# Building an Antibody Interface Around a Loop Lysine

A lysine is the most distinctive residue of this site. It sits in a polar loop of the ATP synthase epsilon chain from Clostridia, between a leucine and an asparagine, and its positive charge invites an acidic partner. Around it lie a strand surface of mixed character and a second loop with an exposed phenylalanine. The binder is an antibody Fv. Every structure and outcome here was computed, by predicting the complex and scoring its interface; none was measured.

Target sequence: MTKVGVFVNSFNLKIVTLDGIEYEGDALSVVARTTSGDVCILKNHANYVAPIEVGKIKIKETDKEKVGACAGGFISVLNNNVRIVATTFEFSEDIDTDRANKAKIKAEKRLLEDKNSKMAEIKLKKALLRLEVSQKK

Starting binder, heavy (H:) and light (L:) chains: VH: EVQLVESGGGLVQPGGSLRLSCAASGFTIKNYFIHWVRQAPGKGLEWIGEILSYDGKANVHEKFKDRFTISVDKAKNSAYLQMNSLRAEDTAVYYCTRLDSPPLLGPPEEVWGQGTLVTVSS VL: DIQLTQSPSSLSASVGDRVTITCRASESIKIFDLSLLQWYQQKPGKAPKLLIYAASSLQSGVPSRFSGSGSGTDFTLTISSLQPEDFATYYCQQQYTGYTFGQGTKLEIK

In silico complex, binder last:
């Protein structure tokens, strides 16, 4: 028996990586980082496909919010179905903060040695994101 | 030109039935939610329900669920509101509309029909 | 359903006046930093026209004298300098849970 008398403005959201399905459920909203800034997807969003950058994925469900760290990928919206295909994805509670701290320190050292290293900049961005998301602010 | 046009309104007796049509042009209805909204004379706007043409799944407000049904015919690029067991309080102008959420960069593309009058009178 | 209560129900004003209309939601209609509140203008015999979306964002083609503010439960529509074409009925609308319209505010010339 489903909920009686409750109409929820939601869409189906699925987040996948090479490791499989990381999230599947009904969401009121999802926020992802694109090259033009954060995009907020709601029910009835126009069909849309965009690359997403290293950044937070925020998910609003009826009763709770979830936050994850995304290392890039794509978001697609098709007929009220939203899919995120991510290089990597971790919810705040699953992040290994010690590993993220070590990655931060390593990337900072590389940037001191080579201020123009694009790889070190990317790795620092990913590490800082994972540390921020692990605090679930 | 993106348009929605309602038709099928008219005079009907209490207890009667009426089927309203919402014809879309300038876009494919398949990709959008189509909503029905009504407005009684001198009164405010009241949402009735919606349908996503892609999967044919309709959501009708609990107030109308036992008397009103929303459907779609993708081949005719049209949505329909079937109204049964009509009452005097159902007298209103009925609109179909596309109430889109905002796209990534820019304002939403809302489309409203001109409305069709339904009068329920003894 | 989330109820939207507008105030006032009607008002009279002159061309050039500054007008404010308020809308209060019975519970928060905010997702993250977005308040899912729209403002519509409706003239007699016409369909509603969207003015403001997401509480404060101006719709394309709407004059800049219209502005929206507020968050969560309390919202305001402001017309900074009334023009003759602004005399109409104004509605707020939410789409956080279901779709609900306020009862309307009729703005009349005086």
């Amino acid at each position: 028996m489903t909920k009686v008398g409750v109409f929820v403005n939601s869409f189906n959201l699925k987040i996948v990586t090479l490791d499989g399905i990381e999230y599947e459920g009904d969401a009121l909203s999802v926020v992802a980082r694109t090259t033009s800034g954060d995009v907020c997807i709601l029910k009835n969003h126009a069909n849309y496909v965009a690359p997403i950058e290293v950044g937070k994925i925020k998910i609003k469900e009826t009763d709770k919010e979830k936050v994850g760290a995304c290392a890039g990928g794509f978001i697609s919206v098709l007929n009220n179905n939203v899919r995120i295909v991510a290089t990597t994805f971790e919810f705040s509670e699953d992040i290994d903060t010690d590993r993220a701290n070590k990655a931060k320190i390593k990337a900072e050292k590389r940037l001191l040695e080579d201020k123009n290293s694009k790889m070190a900049e990317i790795k620092l961005k990913k590490a800082l994101l994972r540390l921020e998301v692990s605090q679930k602010k | 030109e993106v348009q929605l046009v309602e038709s099928g309104g008219g005079l009907v007796q209490p207890g009667g039935s009426l089927r309203l049509s919402c014809a879309a042009s300038g876009f494919t209805i398949k990709n959008y939610f189509i909503h029905w909204v009504r407005q009684a004379p001198g009164k405010g706007l009241e949402w009735i329900g919606e349908i996503l043409s892609y999967d044919g799944k309709a959501n009708v407000h609990e107030k109308f669920k036992d008397r009103f049904t929303i459907s779609v015919d993708k081949a005719k690029n049209s949505a329909y509101l079937q109204m049964n067991s009509l009452r005097a309080e159902d007298t209103a102008v009925y609109y179909c509309t596309r109430l889109d959420s905002p796209p990534l960069l820019g304002p939403p593309e809302e489309v409203w029909g001109q409305g069709t009058l339904v009068t329920v009178s003894s | 359903d989330i109820q939207l209560t507008q105030s006032p129900s009607s008002l009279s004003a002159s061309v050039g006046d500054r007008v404010t209309i308020t809308c209060r939601a019975s519970e928060s209609i905010k997702i993250f930093d977005l308040s899912l509140l729209q403002w519509y203008q409706q003239k007699p015999g016409k369909a509603p026209k969207l003015l403001i979306y997401a509480a404060s964002s101006l719709q394309s083609g709407v004059p800049s004298r219209f502005s929206g503010s507020g968050s969560g439960t309390d919202f305001t529509l402001t017309i900074s300098s009334l023009q003759p074409e602004d005399f109409a009925t104004y509605y707020c609308q939410q789409q956080y849970t279901g779709y609900t319209f306020g009862q309307g505010t009729k703005l009349e010339i005086k």

Numbering runs sequentially along each chain shown, not by an antibody scheme.

The lysine is target K43. In the starting model, H:E50 formed a salt bridge with it, while H:F33 lay against K43, N44 and N80. The H:S101 side chain hydrogen-bonded to the backbone of K43, N44 and H45. On the light chain, L:F32 covered target S29, V31, K58, I59, K60 and E65, and L:Y99 met F7 and N9.

## Round 1: H:S101G + L:I31L

Joining a substitution in CDR-H3 to one in CDR-L1, this pair was predicted to diminish binding sharply, and the starting design remained the working design. H:S101 had bonded to the target loop's backbone and touched L42; L:I31 had rested on L28, S29 and K60. The variant's model was too uncertain to show what replaced these contacts. Glycine has no side chain to hydrogen-bond, which may have contributed, but the pair was not separated.

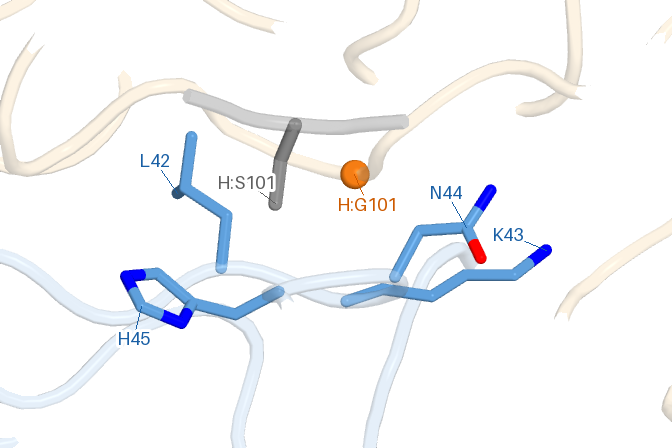
Close-up of H:S101G near target L42, K43, N44 and H45, with the old side chain gray, the new one orange and the target's residues blue. Here and below, any dashes link polar atoms that lie close in one sampled model; some don't hold up in repeat predictions, and the text doesn't count them.

## Round 2: H:L99I + H:D100N + H:L104P + L:L36G

These four substitutions came out level with the working design in the prediction, and they were not carried forward. H:I99 kept the backbone hydrogen bond to N44, and H:N100 stayed only near that residue. H:P104 lost the leucine's contacts with V39 and Y48, and L:G36 lost L42. Elsewhere, L:T97 gained contact with F7 and V8, and the L:Y96 backbone bonded to that of N9. These gains perhaps offset the lost hydrophobic contacts.

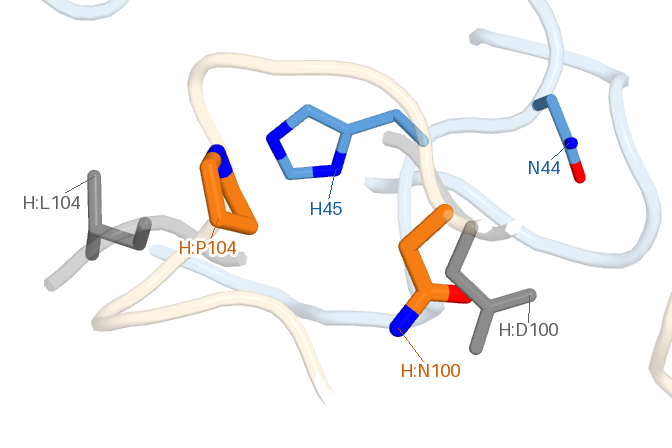
Close-up of H:L104P and H:D100N, with target N44 and H45.

## Round 3: H:H35Y + H:D100H + H:L104A + H:L105R

This heavy-chain set was predicted to boost binding, and all four substitutions entered the working design. H:H35 had only brushed N44, whereas H:Y35 hydrogen-bonded to it. H:H100 gained contact with A46. The smaller H:A104 kept V39 but gave up Y48, H:R105 made only slight contact with Y48, and H:S101 lost its bond to H45. The new polar contact at N44 may have helped, though the four were never tested apart.

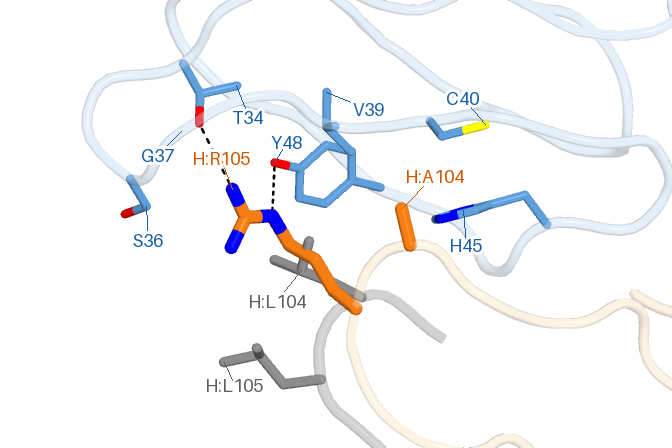
Close-up of H:L104A and H:L105R, with target residues including S36, V39, H45 and Y48.

## Round 4: H:L99F + L:T97Q

With one substitution in each chain's third CDR, the pair was expected to enhance affinity and was carried forward. H:F99 preserved the backbone hydrogen bond to N44. L:T97 had made only light contact with F7 and N9; L:Q97 settled against V6. The H:S101 side chain also regained its bond to the H45 backbone. A plausible reason is the longer reach of glutamine, but the share owed to H:F99 is unknown.

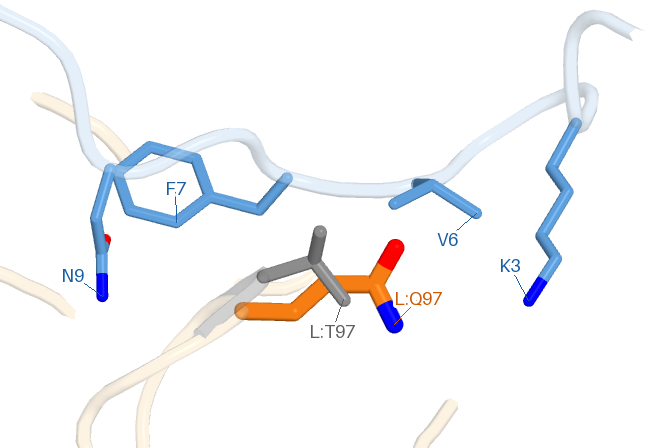
Close-up of L:T97Q, with target K3, V6, F7 and N9.

## Round 5: H:S101M + H:P102H

Measured against the new working design, these neighboring substitutions fell far behind in the prediction and were dropped. H:M101 kept a backbone bond to N44 and added one to A46, but lost the serine side chain's bonds to K43 and H45 and its contact with L42. H:H102 stayed close only to H45, and H:H100 lost A46. Methionine's side chain cannot replace serine's hydroxyl as a hydrogen-bonding group, a likely part of the loss.

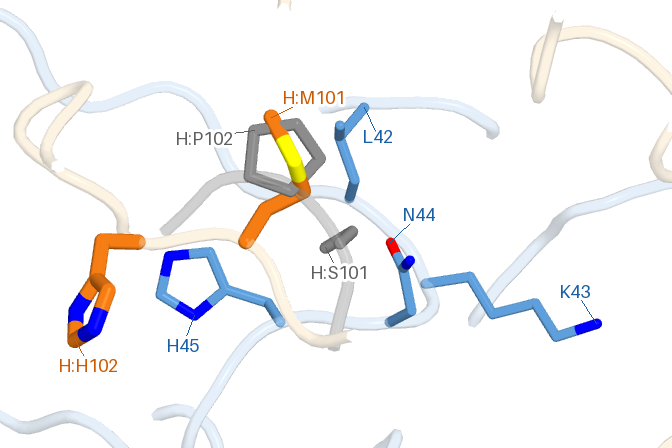
Close-up of H:S101M and H:P102H, with target L42, K43, N44 and H45.

## Round 6: L:E27R + L:Y99F

This light-chain pair was predicted to diminish binding by a large margin, so the working design stood. L:E27 had no lasting contact with the target, while L:Y99 lay against N9. The new complex was not modelled reliably enough to compare contacts. Phenylalanine keeps the ring but loses tyrosine's polar hydroxyl, which may matter beside an asparagine; the charge reversal at L:27 is an equally open explanation.

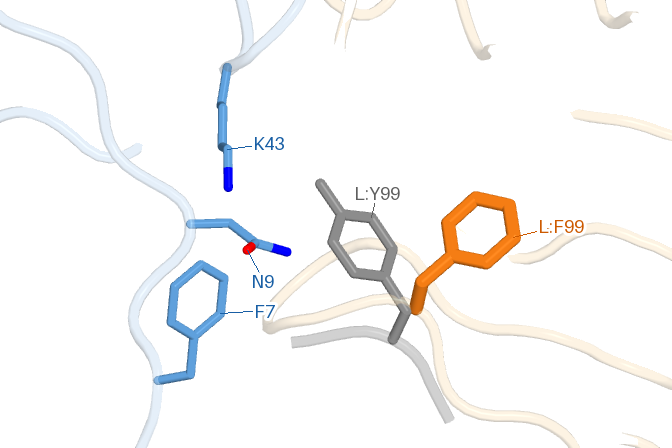
Close-up of L:Y99F, laid onto the earlier pose, with target F7, N9 and K43.

## Round 7: L:F32T + L:L34Y + L:Q97Y + L:G98L

Four light-chain substitutions together were expected to reduce affinity greatly, and none was kept. L:F32 had spanned the strand surface from S29 to E65, L:L34 had touched L42, and L:Q97 had met V6. L:G98 had bonded through its backbone to F7 and N9. No dependable contacts could be read from the variant. Threonine offers much less surface than phenylalanine, one likely cost among four changes.

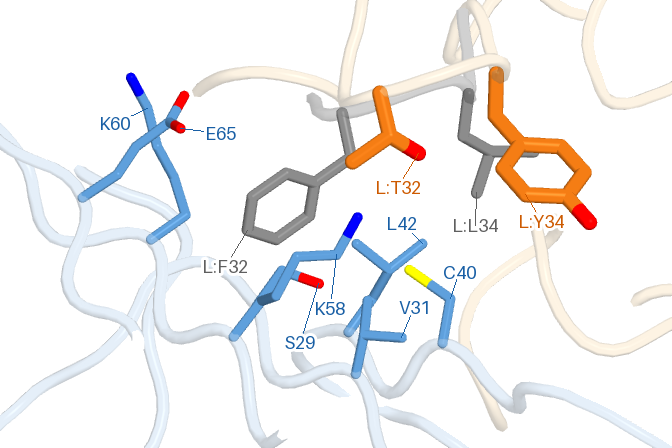
Close-up of L:F32T and L:L34Y, laid onto the earlier pose, with target residues including V31, L42, K58 and E65.

## Round 8: H:P102L + H:A104L

Placing leucine at both positions came out behind in the prediction, and the working design was unchanged. H:L104 reached S36, G37 and V39, but lost Y48 and the backbone bond to H45 that H:A104 had made. H:L102 remained at the fringe of H45 and A46. Meanwhile H:S101 lost L42 and its side-chain bonds to K43 and H45. The bulkier side chains may have disturbed the loop's polar contacts.

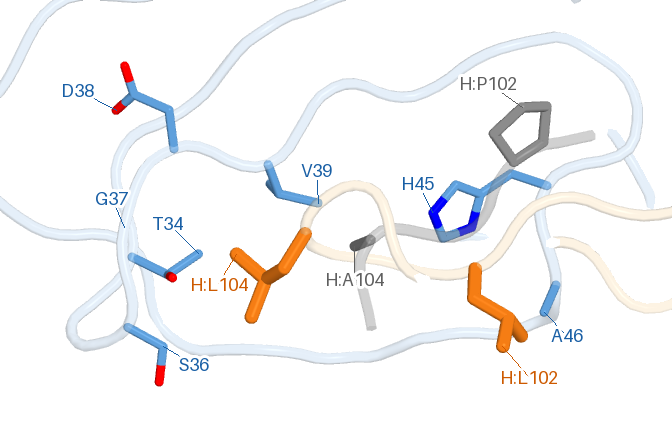
Close-up of H:A104L and H:P102L, with target residues including S36, G37, V39 and H45.

## Round 9: L:L34I + L:G98A

These two conservative substitutions left predicted binding essentially unchanged, and the working design was retained. L:I34 touched C40 where the leucine had touched L42. L:A98 kept the backbone bonds to F7 and N9 and added side-chain contact with F7. Both changes were small and kept the side chains nonpolar, which fits the neutral result.

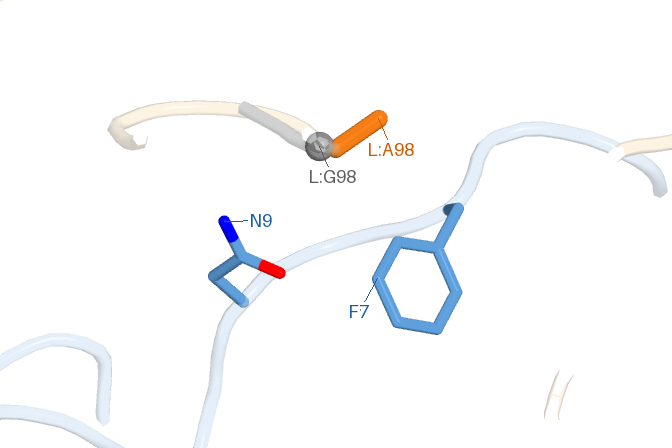
Close-up of L:G98A, with target F7 and N9.

## Round 10: H:Y54K + L:I31S + L:L34P + L:Y99I

Spread over both chains, this set was predicted to diminish binding severely and was rejected. H:Y54 had covered N79, L:I31 had met L28 and K60, L:L34 had touched L42, and L:Y99 had lain against N9. The altered complex gave no trustworthy picture of their replacements. Two aromatic rings were lost and a greasy isoleucine became polar, so several contacts could have weakened at once.

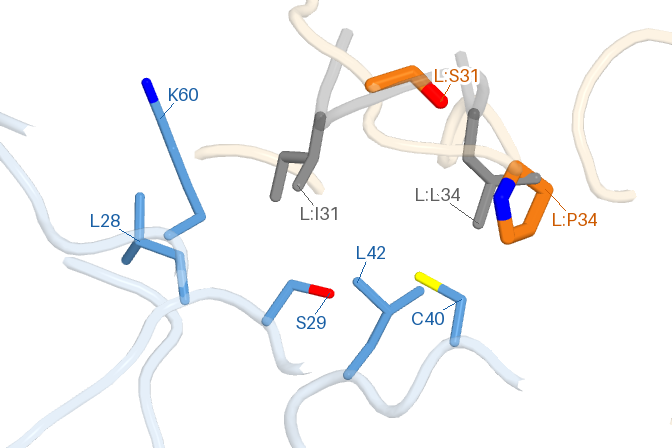
Close-up of L:I31S and L:L34P, laid onto the earlier pose, with target L28, S29, C40, L42 and K60.

## Round 11: L:Q95N + L:Y96I

This CDR-L3 pair was expected to reduce affinity, and the working design held. L:N95 kept its backbone bond to N9, and L:I96 even gained a backbone bond to the same residue. The recorded loss was distant: H:S101 no longer bonded to H45. The local contacts therefore do not explain the result.

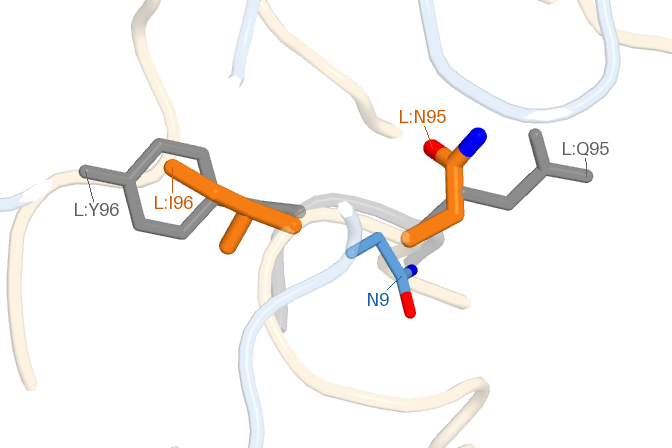
Close-up of L:Y96I and L:Q95N, with target N9.

## Round 12: H:F33L + L:F32D

Removing an aromatic ring from each chain put this pair far behind in the prediction, and neither substitution was adopted. H:F33 had covered K43, N44 and N80; L:F32 had covered the strand patch that includes V31 and I59. The variant's placement was too doubtful for contacts to be compared. Aspartate is small and charged, a poor substitute for a ring against V31 and I59, though H:F33L may have contributed too.

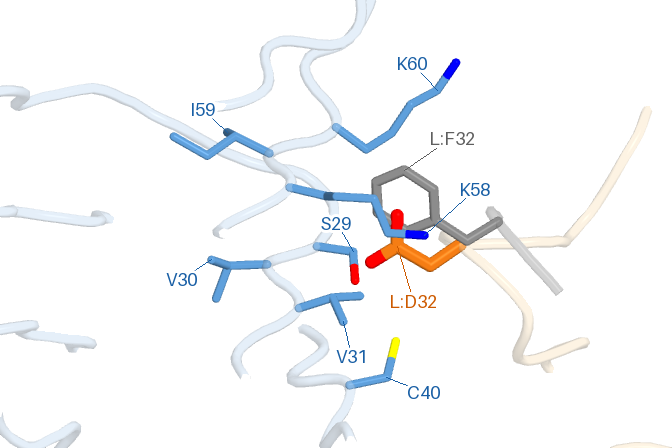
Close-up of L:F32D, laid onto the earlier pose, with target residues including S29, V31, K58, I59 and K60.

## Round 13: H:F99L + H:H100A + H:R105G + L:Q97I

Four substitutions across the two third CDRs were predicted to diminish binding, leaving the working design in place. H:L99 kept its backbone bond to N44 and L:I97 still met V6, but H:A100 lost A46. H:G105 made only marginal contact with H45 and A46. Two other bonds to N44 vanished, from the H:Y35 side chain and the H:S101 backbone. Their loss may explain the decline, without showing which substitution caused it.

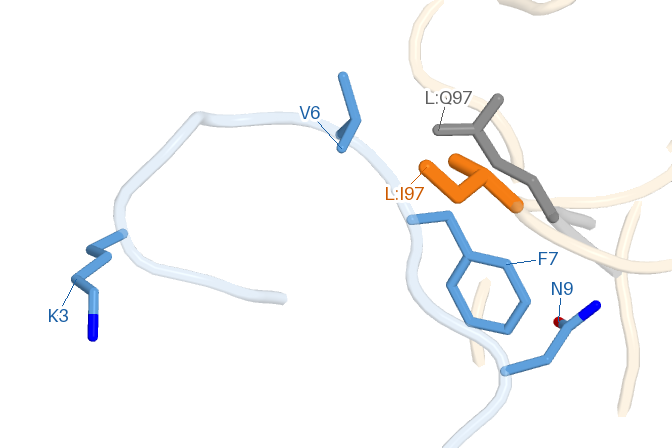
Close-up of L:Q97I, with target K3, V6, F7 and N9.

## Round 14: H:L52N + H:P107Y

This heavy-chain pair came out ahead in the prediction, and both substitutions joined the working design. H:N52, like the leucine before it, lay only at the edge of N79 and N80, and position H:107 had no steady target contact before or after. Asparagine may suit these polar neighbors better than leucine, but the contacts do not account for the gain.

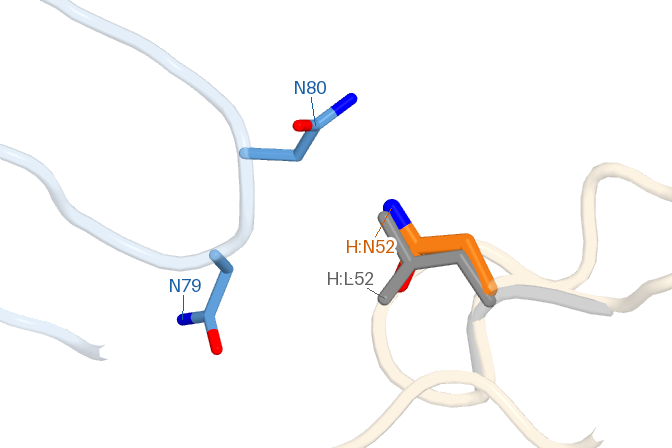
Close-up of H:L52N, with target N79 and N80.

## Round 15: H:Y54N + H:S101F

Against the updated working design, this pair was expected to reduce affinity greatly and was discarded. H:N54 still touched N79. H:F101 kept L42 and gained H45, but the serine's side-chain bonds to K43 and H45 disappeared despite new backbone bonding to A46. H:A104 also lost V39. Phenylalanine cannot supply a side-chain hydrogen bond here, which probably contributed.

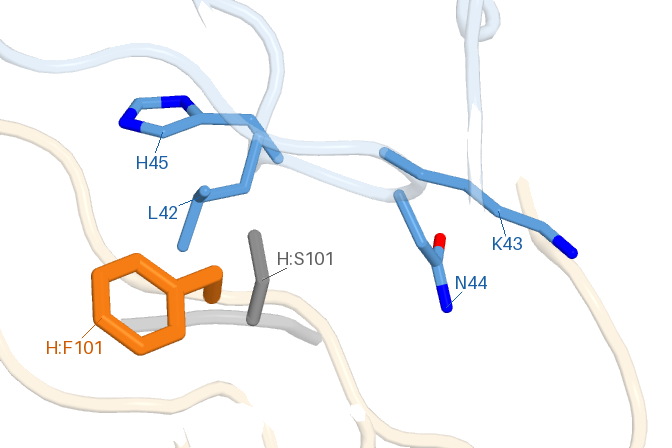
Close-up of H:S101F, with target L42, K43, N44 and H45.

## Round 16: H:Y54R + H:F99Y + H:S101G + L:G98D

The prediction put this four-part set far behind, and the working design stayed as it was. It altered the residue over N79, the H:F99 position bonded to N44, the serine at K43 and H45, and the glycine bonded to F7 and N9. The resulting model left the new contacts unresolved. Loss of the serine hydroxyl and addition of two charges are both possible causes.

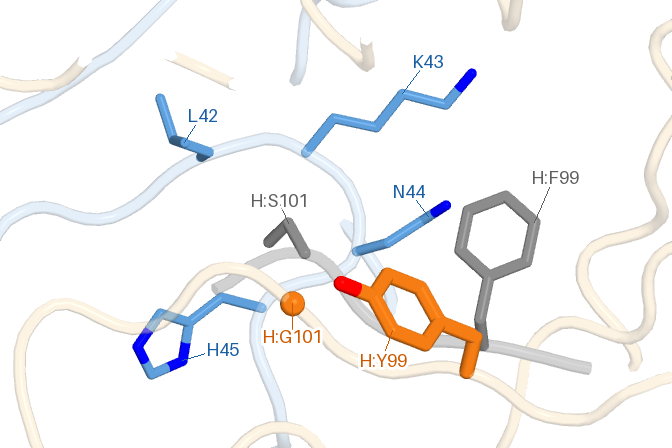
Close-up of H:S101G and H:F99Y, with target L42, K43, N44 and H45.

## Round 17: H:N59I + L:E27V + L:Y96Q + L:Q97L

These substitutions were predicted to diminish binding and were not carried forward. H:I59 still met F7, L:V27 still lacked steady contact, and L:L97 touched V8 as well as V6. L:Q96 kept slight contact with N9 but lost L28. More hydrophobic contact at L:97 did not bring a better result, and the contacts do not make clear why.

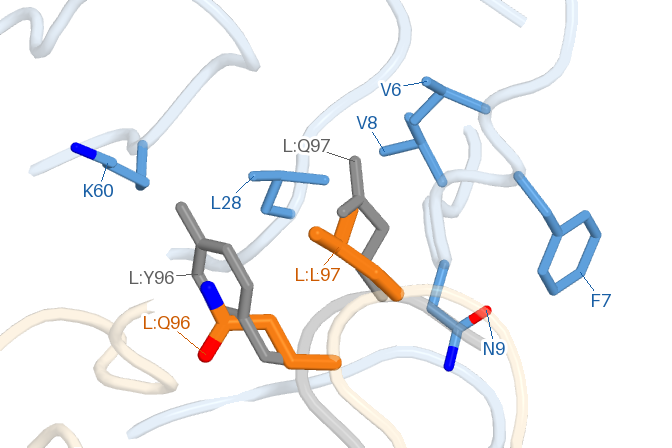
Close-up of L:Q97L and L:Y96Q, with target residues including V6, F7, V8, N9 and L28.

## The resulting design

The overall best was the working design from round 14, predicted to bind far better than the start. It carries H:H35Y, H:L52N, H:L99F, H:D100H, H:L104A, H:L105R, H:P107Y and L:T97Q.

Final binder, heavy and light chains: VH: EVQLVESGGGLVQPGGSLRLSCAASGFTIKNYFIYWVRQAPGKGLEWIGEINSYDGKANVHEKFKDRFTISVDKAKNSAYLQMNSLRAEDTAVYYCTRFHSPPARGYPEEVWGQGTLVTVSS VL: DIQLTQSPSSLSASVGDRVTITCRASESIKIFDLSLLQWYQQKPGKAPKLLIYAASSLQSGVPSRFSGSGSGTDFTLTISSLQPEDFATYYCQQQYQGYTFGQGTKLEIK

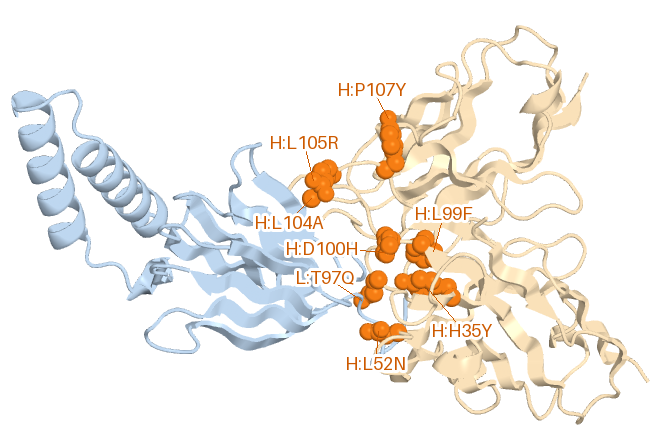
The whole final complex, with the target pale blue, the binder pale orange and side chains that differ from the start shown as orange spheres.

## What this target wants from a binder

The predictions favor a small, hydrogen-bonding side chain at H:101, facing the backbone of target K43 and H45. Glycine, methionine and phenylalanine there all accompanied large predicted losses, though always with other substitutions. Nearby, H:Y35 and H:H100 belonged to a favorable set, contacting N44 and A46. Alanine at H:104 also arrived in that set, and a return to leucine alongside H:P102L fared worse. H:E50, never varied, supplies the acidic partner for K43.

Aromatic side chains are the favored choice at H:33, over K43, N44 and N80, and at L:32, over the strand patch. Tyrosine is favored at L:99 beside N9, and at H:54 over N79. Every replacement tried at these four positions came in a set predicted to do much worse, so the individual costs remain uncertain.

On the light chain, L:31 appears to want isoleucine, and L:34 tolerates leucine or isoleucine. L:98 tolerates glycine or alanine, while sets with leucine or aspartate there did poorly. Glutamine at L:97 is favored against V6; tyrosine, isoleucine and leucine all appeared in losing sets.

The main things to avoid are losing the H:101 hydroxyl, stripping rings from the aromatic positions, and judging a substitution by contact alone: some losing sets kept or gained contacts, and one favorable pair barely changed them.